Fitting a nanobody to a DinB family protein

The surface this nanobody covers on its target, a DinB family protein, is part helix and part loop. The helices present aromatic and aliphatic side chains among a few polar ones, and the loop beside them offers both side chains and exposed backbone. The structures and binding outcomes described here all come from computational prediction, not from measurement.

The target sequence is: MNRPGAVGALLDIYEQAITDLQNVIQTIPDNVLTDIIDEKTTNEDCKSIQAILSHVVSAGYSYAISIHNGKGHVMERPNRIFHVTIAEYLNDLTNVFLFTENVFREIKDDELEQYDDSLKIKTGWGQLYDIEQLTEHAIVHILRHKRQIEKIKSGKLN

The starting nanobody is: QVQLVESGGGLVQTGDSLRLSCAASGRTSSIYAMGWFRQAPGKERELVAAILWKVGIRYYADFAKGRFTISRDNAKNMLYLRMSSLKPEDTAVYYCAASTTFIVFFKPEEFDYWGQGTQVTVSS

The two are predicted to dock like this:
Amino acid sequence: MNRPGAVGALLDIYEQAITDLQNVIQTIPDNVLTDIIDEKTTNEDCKSIQAILSHVVSAGYSYAISIHNGKGHVMERPNRIFHVTIAEYLNDLTNVFLFTENVFREIKDDELEQYDDSLKIKTGWGQLYDIEQLTEHAIVHILRHKRQIEKIKSGKLN
Amino acid sequence: QVQLVESGGGLVQTGDSLRLSCAASGRTSSIYAMGWFRQAPGKERELVAAILWKVGIRYYADFAKGRFTISRDNAKNMLYLRMSSLKPEDTAVYYCAASTTFIVFFKPEEFDYWGQGTQVTVSS
């Protein structure tokens, strides 16, 4: 799909990132999801493929909700959900993108950049982002965890 | 097709609590969002609260925060609105609504199915 404008370009890239992650995980057996990858890690988000995917979905909603609430809405973040099937994660990733796409319906190209810190979005980790920066962060976040899962598939689970 | 039936309205006094119910039937698997709207005499229909059914995300209008709670029972296909600390300005017809598409703005035109409404009257 080739959406118009700068908003359209970001959404096209995000959709491709989501699709790429879905392609990587669709071949993973359901019974592998909960396998502990690194017993030594203290990061609960990295202990299993299930934990990684639940984190990715939760973070995706959080980025989109932050943008939406920055426009004056008040939407609560969802609770993190841990699934036992890959099919459920494929569906969640589709829904995260659809939710994000709908948030962007009210966002114009000239709203992507913001130079006034008082009008920026305060992220959950304390930084001030404009919509473009947060969307780029969301896209890279998908790609980082895709790379992480690819490494797990090729090395550690074999 | 989805059918929505509200219940639980009535006459109450300022400060009272009331729970509205909405029973959904028909093709309920196609529901992506449900919400409560209200319409007072001489005013436009306005959102009270909504749930994105597939993901469980809740949304409240400013006047509803801290006083109203939206909830659901997936097994029974029921939507609820618990209203507490009721005020005369809460007097309105309350409507249950459902959307078969993913929505984030909760405008009335985004909802495909509507109940008949239930009257809530709050006396001083």

Numbering runs sequentially along each chain, not by an antibody scheme. In the binder's CDR2 loop, Leu52, Val55 and Ile57 cover a patch around target Tyr61 and Phe99, while binder Arg58 and Tyr59 follow the target loop from His73 to Glu76. CDR3 contributes Phe102, Val104, Phe105 and Phe106. Each design is made from the best one so far, the incumbent, and compared with it.

The first design carries Phe102Leu, replacing a ring that lies against target Asn95 and Phe99. The substitution is predicted to stabilize the complex, and this design becomes the incumbent. Leucine gives up Asn95 but keeps Phe99 and a backbone hydrogen bond to target Asn102, so the smaller side chain may simply fit more easily.

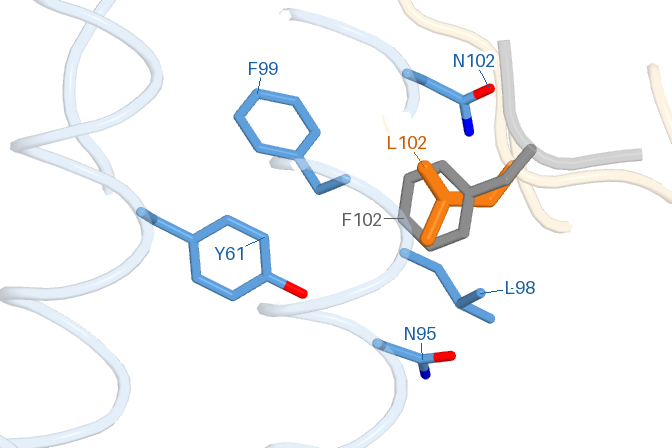
Phe102Leu beside target Asn95, Phe99 and Asn102, with the old side chain gray, the new one orange and target residues blue. Dashes in these pictures mark polar contacts in a single prediction; the discussion ignores those that don't recur across predictions.

Next come Lys54Glu, Val55Pro and Arg58Lys. The lysine has no stable partner, the valine touches target Tyr61 and Pro78, and the arginine holds target Glu76 by a salt bridge and a backbone hydrogen bond. Predicted binding is about unchanged, and the incumbent stays. The new glutamate grazes Tyr61, proline keeps the valine's contacts, and the new lysine keeps only the backbone bond. The salt bridge may be dispensable, unless other changes offset its loss.

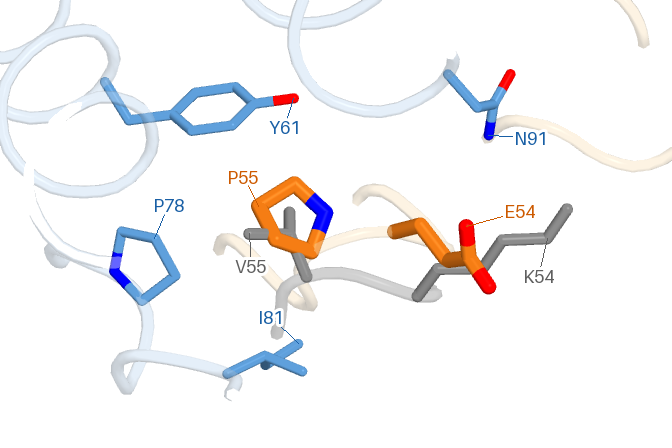
Val55Pro and Lys54Glu near target Tyr61 and Pro78.

Leu102Asp puts a carboxylate where leucine meets target Phe99. The design is far less likely to bind, by the model, which finds no reliable placement for it. A charge against an aromatic face probably sheds water without compensation.

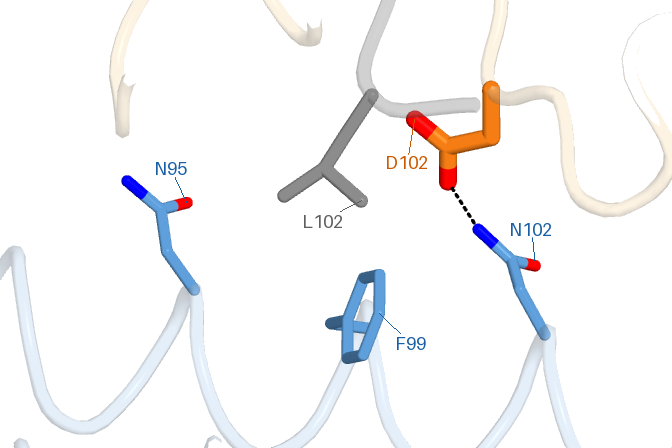
Leu102Asp with target Asn95, Phe99 and Asn102.

Phe105Leu removes a ring resting on target His68, His73 and Glu106. The result is a large predicted loss. Leucine only brushes those residues, suggesting that this incumbent depends on the ring's reach.

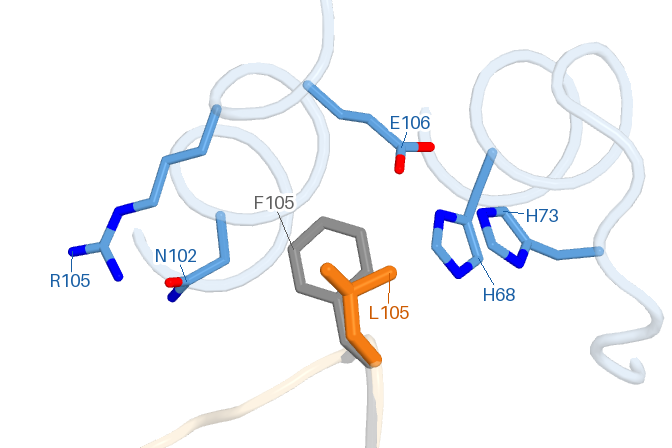
Phe105Leu with target His68, His73 and Glu106.

Another design combines Arg58Thr, Leu102Tyr and Val104Thr. The arginine pairs with target Glu76 and the leucine touches target Phe99. The valine nestles among target His68, Phe99, Asn102 and Val103, its backbone hydrogen bonded to the histidine. Together they are predicted to weaken binding greatly. No dependable structure emerges, and the blame cannot be divided.

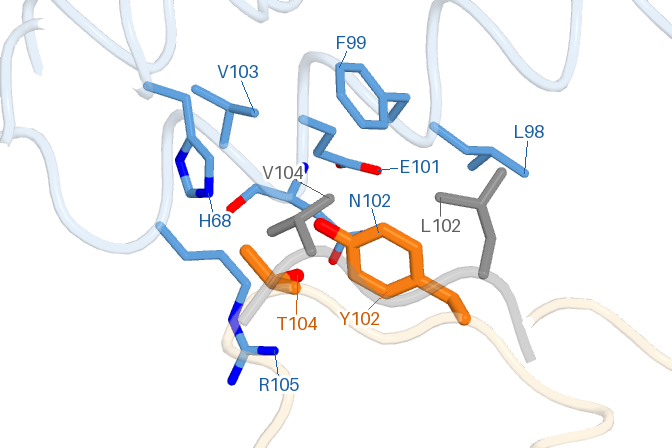
Val104Thr and Leu102Tyr overlaid on the incumbent's pose, near target His68, Phe99 and Asn102.

Val55Phe enlarges the CDR2 side chain lying on target Tyr61 and Pro78. It is expected to hurt badly. The ring keeps Tyr61 but leaves Pro78 for target Ile81 and Asp92. Since the proline design was tolerated, this spot seems to suit a compact residue.

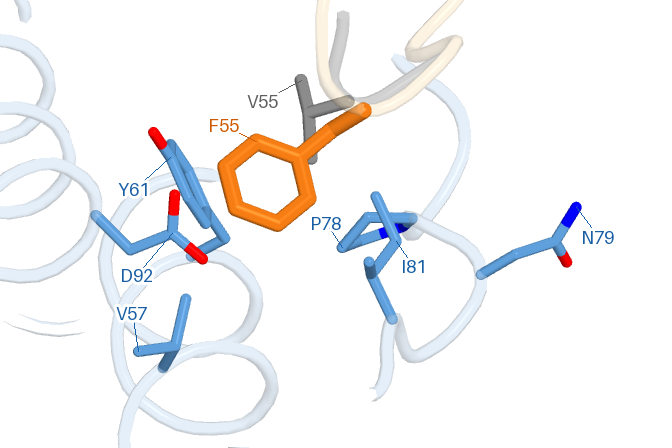
Val55Phe among target Tyr61, Pro78, Ile81 and Asp92.

Val104Phe brings a ring into the valine's niche between target His68, Phe99, Asn102 and Val103. It is predicted to destabilize the complex severely. The model cannot settle the binder on the target, plausibly because the niche is too small.

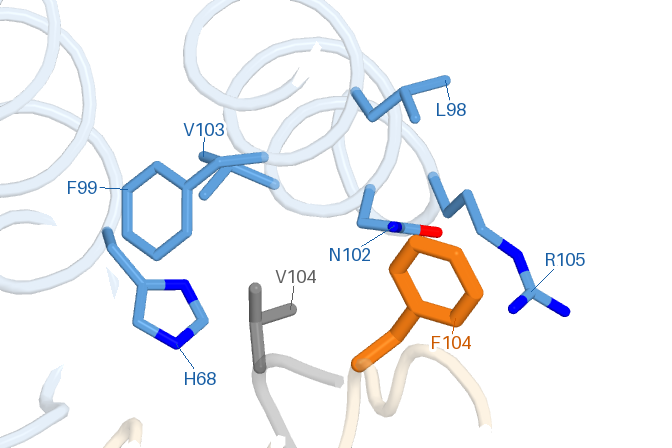
Val104Phe overlaid on the incumbent's pose, among target His68, Phe99, Asn102 and Val103.

Leu52Phe, Ile57Val and Phe105Asn arrive together. On the target, the leucine touches Phe99, the isoleucine spans Tyr61, Ile65, Met75 and Pro78, and the phenylalanine covers His68 and His73. The predicted loss is large. Without a trustworthy pose, we can only suspect that hydrophobic packing suffers at one or more of these sites.

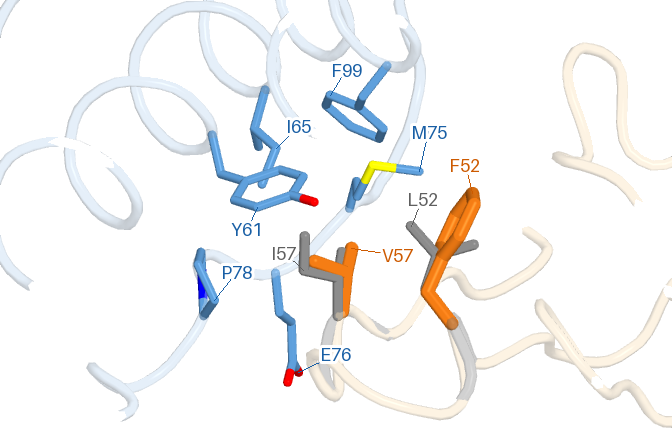
Ile57Val and Leu52Phe overlaid on the incumbent's pose, near target Tyr61, Ile65, Met75 and Phe99.

Leu102Arg replaces the leucine on target Phe99 with a long, positive side chain. By the model, this design is much less likely to bind, and its placement is uncertain. Charges of both signs fare poorly here, which points to a preference for a neutral residue.

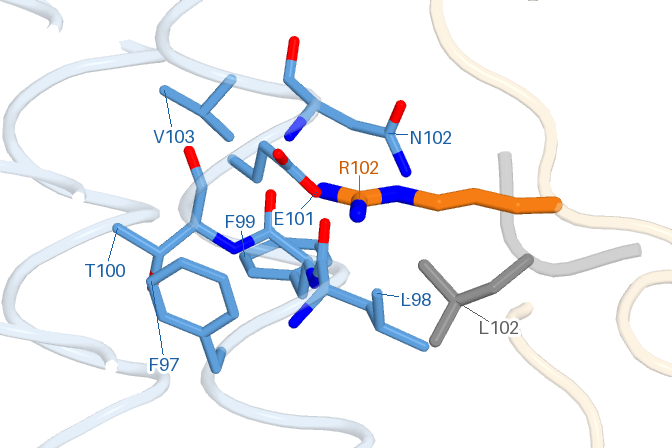
Leu102Arg overlaid on the incumbent's pose, near target Leu98, Phe99 and Asn102.

Arg58Lys, Val104Leu and Phe105Ser alter the residues facing target Glu76, the niche by target Val103 and the target histidines, respectively. Binding is predicted to weaken sharply, and no clear pose results. The lysine was tolerated in an earlier combination, so the CDR3 substitutions are the likelier cause.

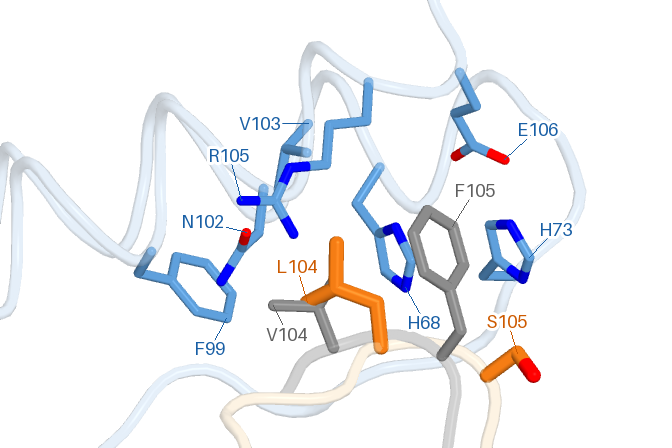
Val104Leu and Phe105Ser with target His68, His73, Phe99 and Glu106.

Leu52Val, Arg58Tyr and Phe105Tyr change side chains that meet target Phe99, Glu76 and the histidines. This set is expected to hurt, though less severely. Binder Tyr105 keeps the ring contacts and hydrogen bonds to the backbone of target Val103, and binder Lys107 gains a salt bridge to target Glu106. However, binder positions 52 and 58 lose their hold and neighboring contacts loosen, which seems to outweigh the gains.

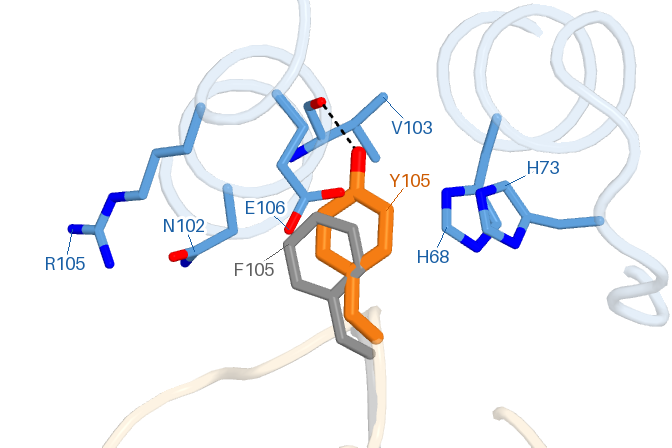
Phe105Tyr with target His68, His73, Val103 and Glu106.

Tyr59Asn is paired with Val104Leu and Phe105Leu. The tyrosine lies along target His73, Val74 and Met75, and the other two share target His68. The complex is predicted to be strongly destabilized, with no reliable arrangement. Phe105Leu was costly alone, and its companions evidently do not make up for it.

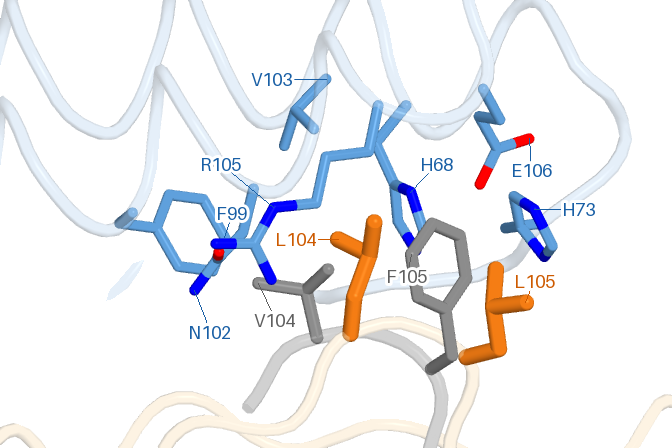
Val104Leu and Phe105Leu with target His68, His73, Phe99 and Val103.

Val104Thr, now alone, swaps a methyl for a hydroxyl amid target His68, Phe99, Asn102 and Val103. It brings a large predicted loss. Threonine hydrogen bonds to Asn102 but no longer packs against it or Val103. Because the shape hardly changes, polarity is the likely problem: a new hydrogen bond need not repay lost hydrophobic contact.

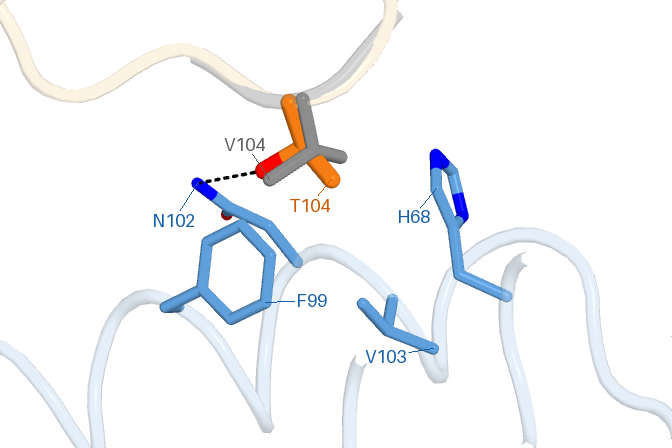
Val104Thr among target His68, Phe99, Asn102 and Val103.

The next design joins Tyr59Glu, Leu102Gln and Phe105Leu. On the target, the tyrosine follows His73 to Met75, the leucine touches Phe99, and the phenylalanine rests on His68, His73 and Glu106. The combination is predicted to strengthen binding, and all three substitutions pass into the new incumbent. Glutamate keeps the loop contacts and adds a hydrogen bond to target His68, while glutamine moves to target Leu98. Binder Leu105 makes only glancing contact, and binder Val104 lets go of His68. Perhaps glutamate takes over the hold on that histidine, making the ring unnecessary, but no design isolates its effect.

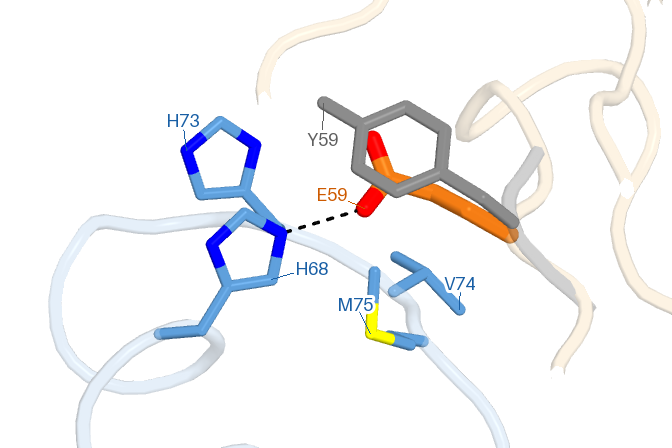
Tyr59Glu with target His68, His73, Val74 and Met75.

Ile103Ser changes a CDR3 residue with no lasting target contact. The prediction is essentially level, so isoleucine stays. Serine also has no steady partner, which may explain the indifference, although a few contacts appear elsewhere.

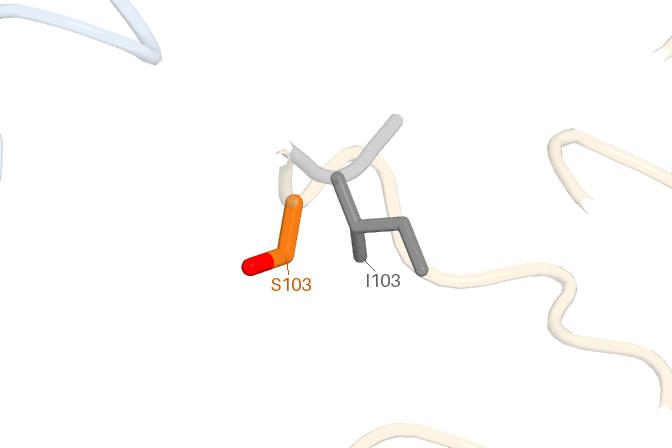
Ile103Ser, with no target residue near enough to draw.

Arg58Lys, Glu59Tyr and Gln102Leu replace the partners of target Glu76, His68 and Leu98. The design is far less likely to bind, by the model, and has no convincing pose. Apart from the lysine, it recreates the earlier Phe105Leu design, supporting the idea that binder Leu105 needs Glu59, Gln102 or both.

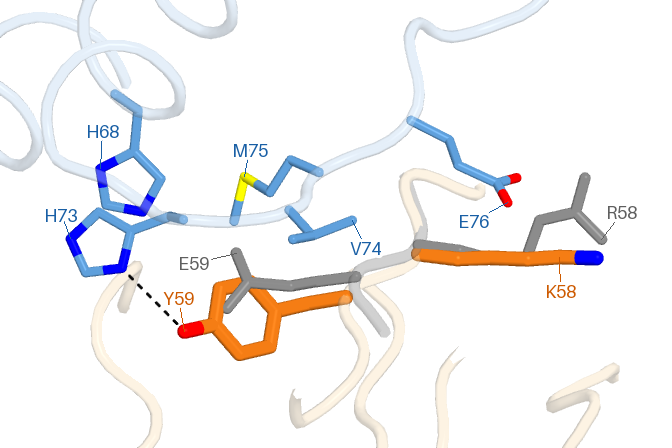
Glu59Tyr and Arg58Lys with target His68, His73, Met75 and Glu76.

The best design overall differs from the start by Tyr59Glu, Phe102Gln and Phe105Leu. It represents a large predicted gain, with moderate confidence in the modelled interface.

Its sequence is: QVQLVESGGGLVQTGDSLRLSCAASGRTSSIYAMGWFRQAPGKERELVAAILWKVGIREYADFAKGRFTISRDNAKNMLYLRMSSLKPEDTAVYYCAASTTQIVLFKPEEFDYWGQGTQVTVSS

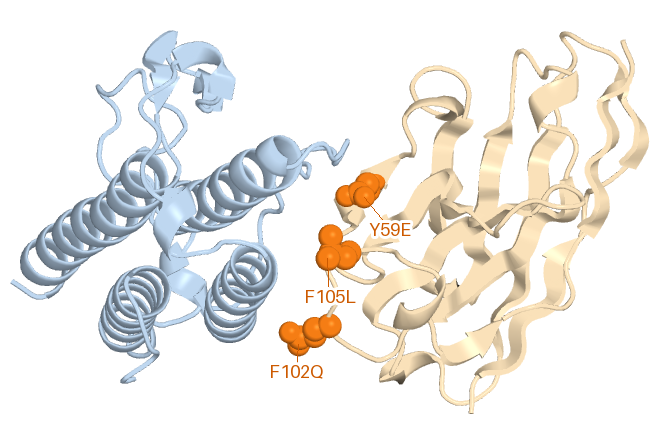
The whole final complex, with the target pale blue, the binder pale orange and side chains that differ from the start as orange spheres.

The predictions favor a hydrophobic center, with binder Leu52, a compact residue at 55 and Ile57 covering the patch around target Tyr61 and Phe99, and binder Phe106 on target Met75. Binder position 104 is best kept small and nonpolar, as valine. Along the target loop, the favored design makes backbone hydrogen bonds from binder Arg58 to target Glu76 and from binder Tyr60 to target Val74.

Near the target histidines, the model favors either a ring at binder position 105 or, better, binder Glu59, Gln102 and Leu105 taken as a set. It disfavors charge at binder position 102, a bulky ring at 55 or 104, a hydroxyl at 104, and trading the ring at 105 for leucine on its own.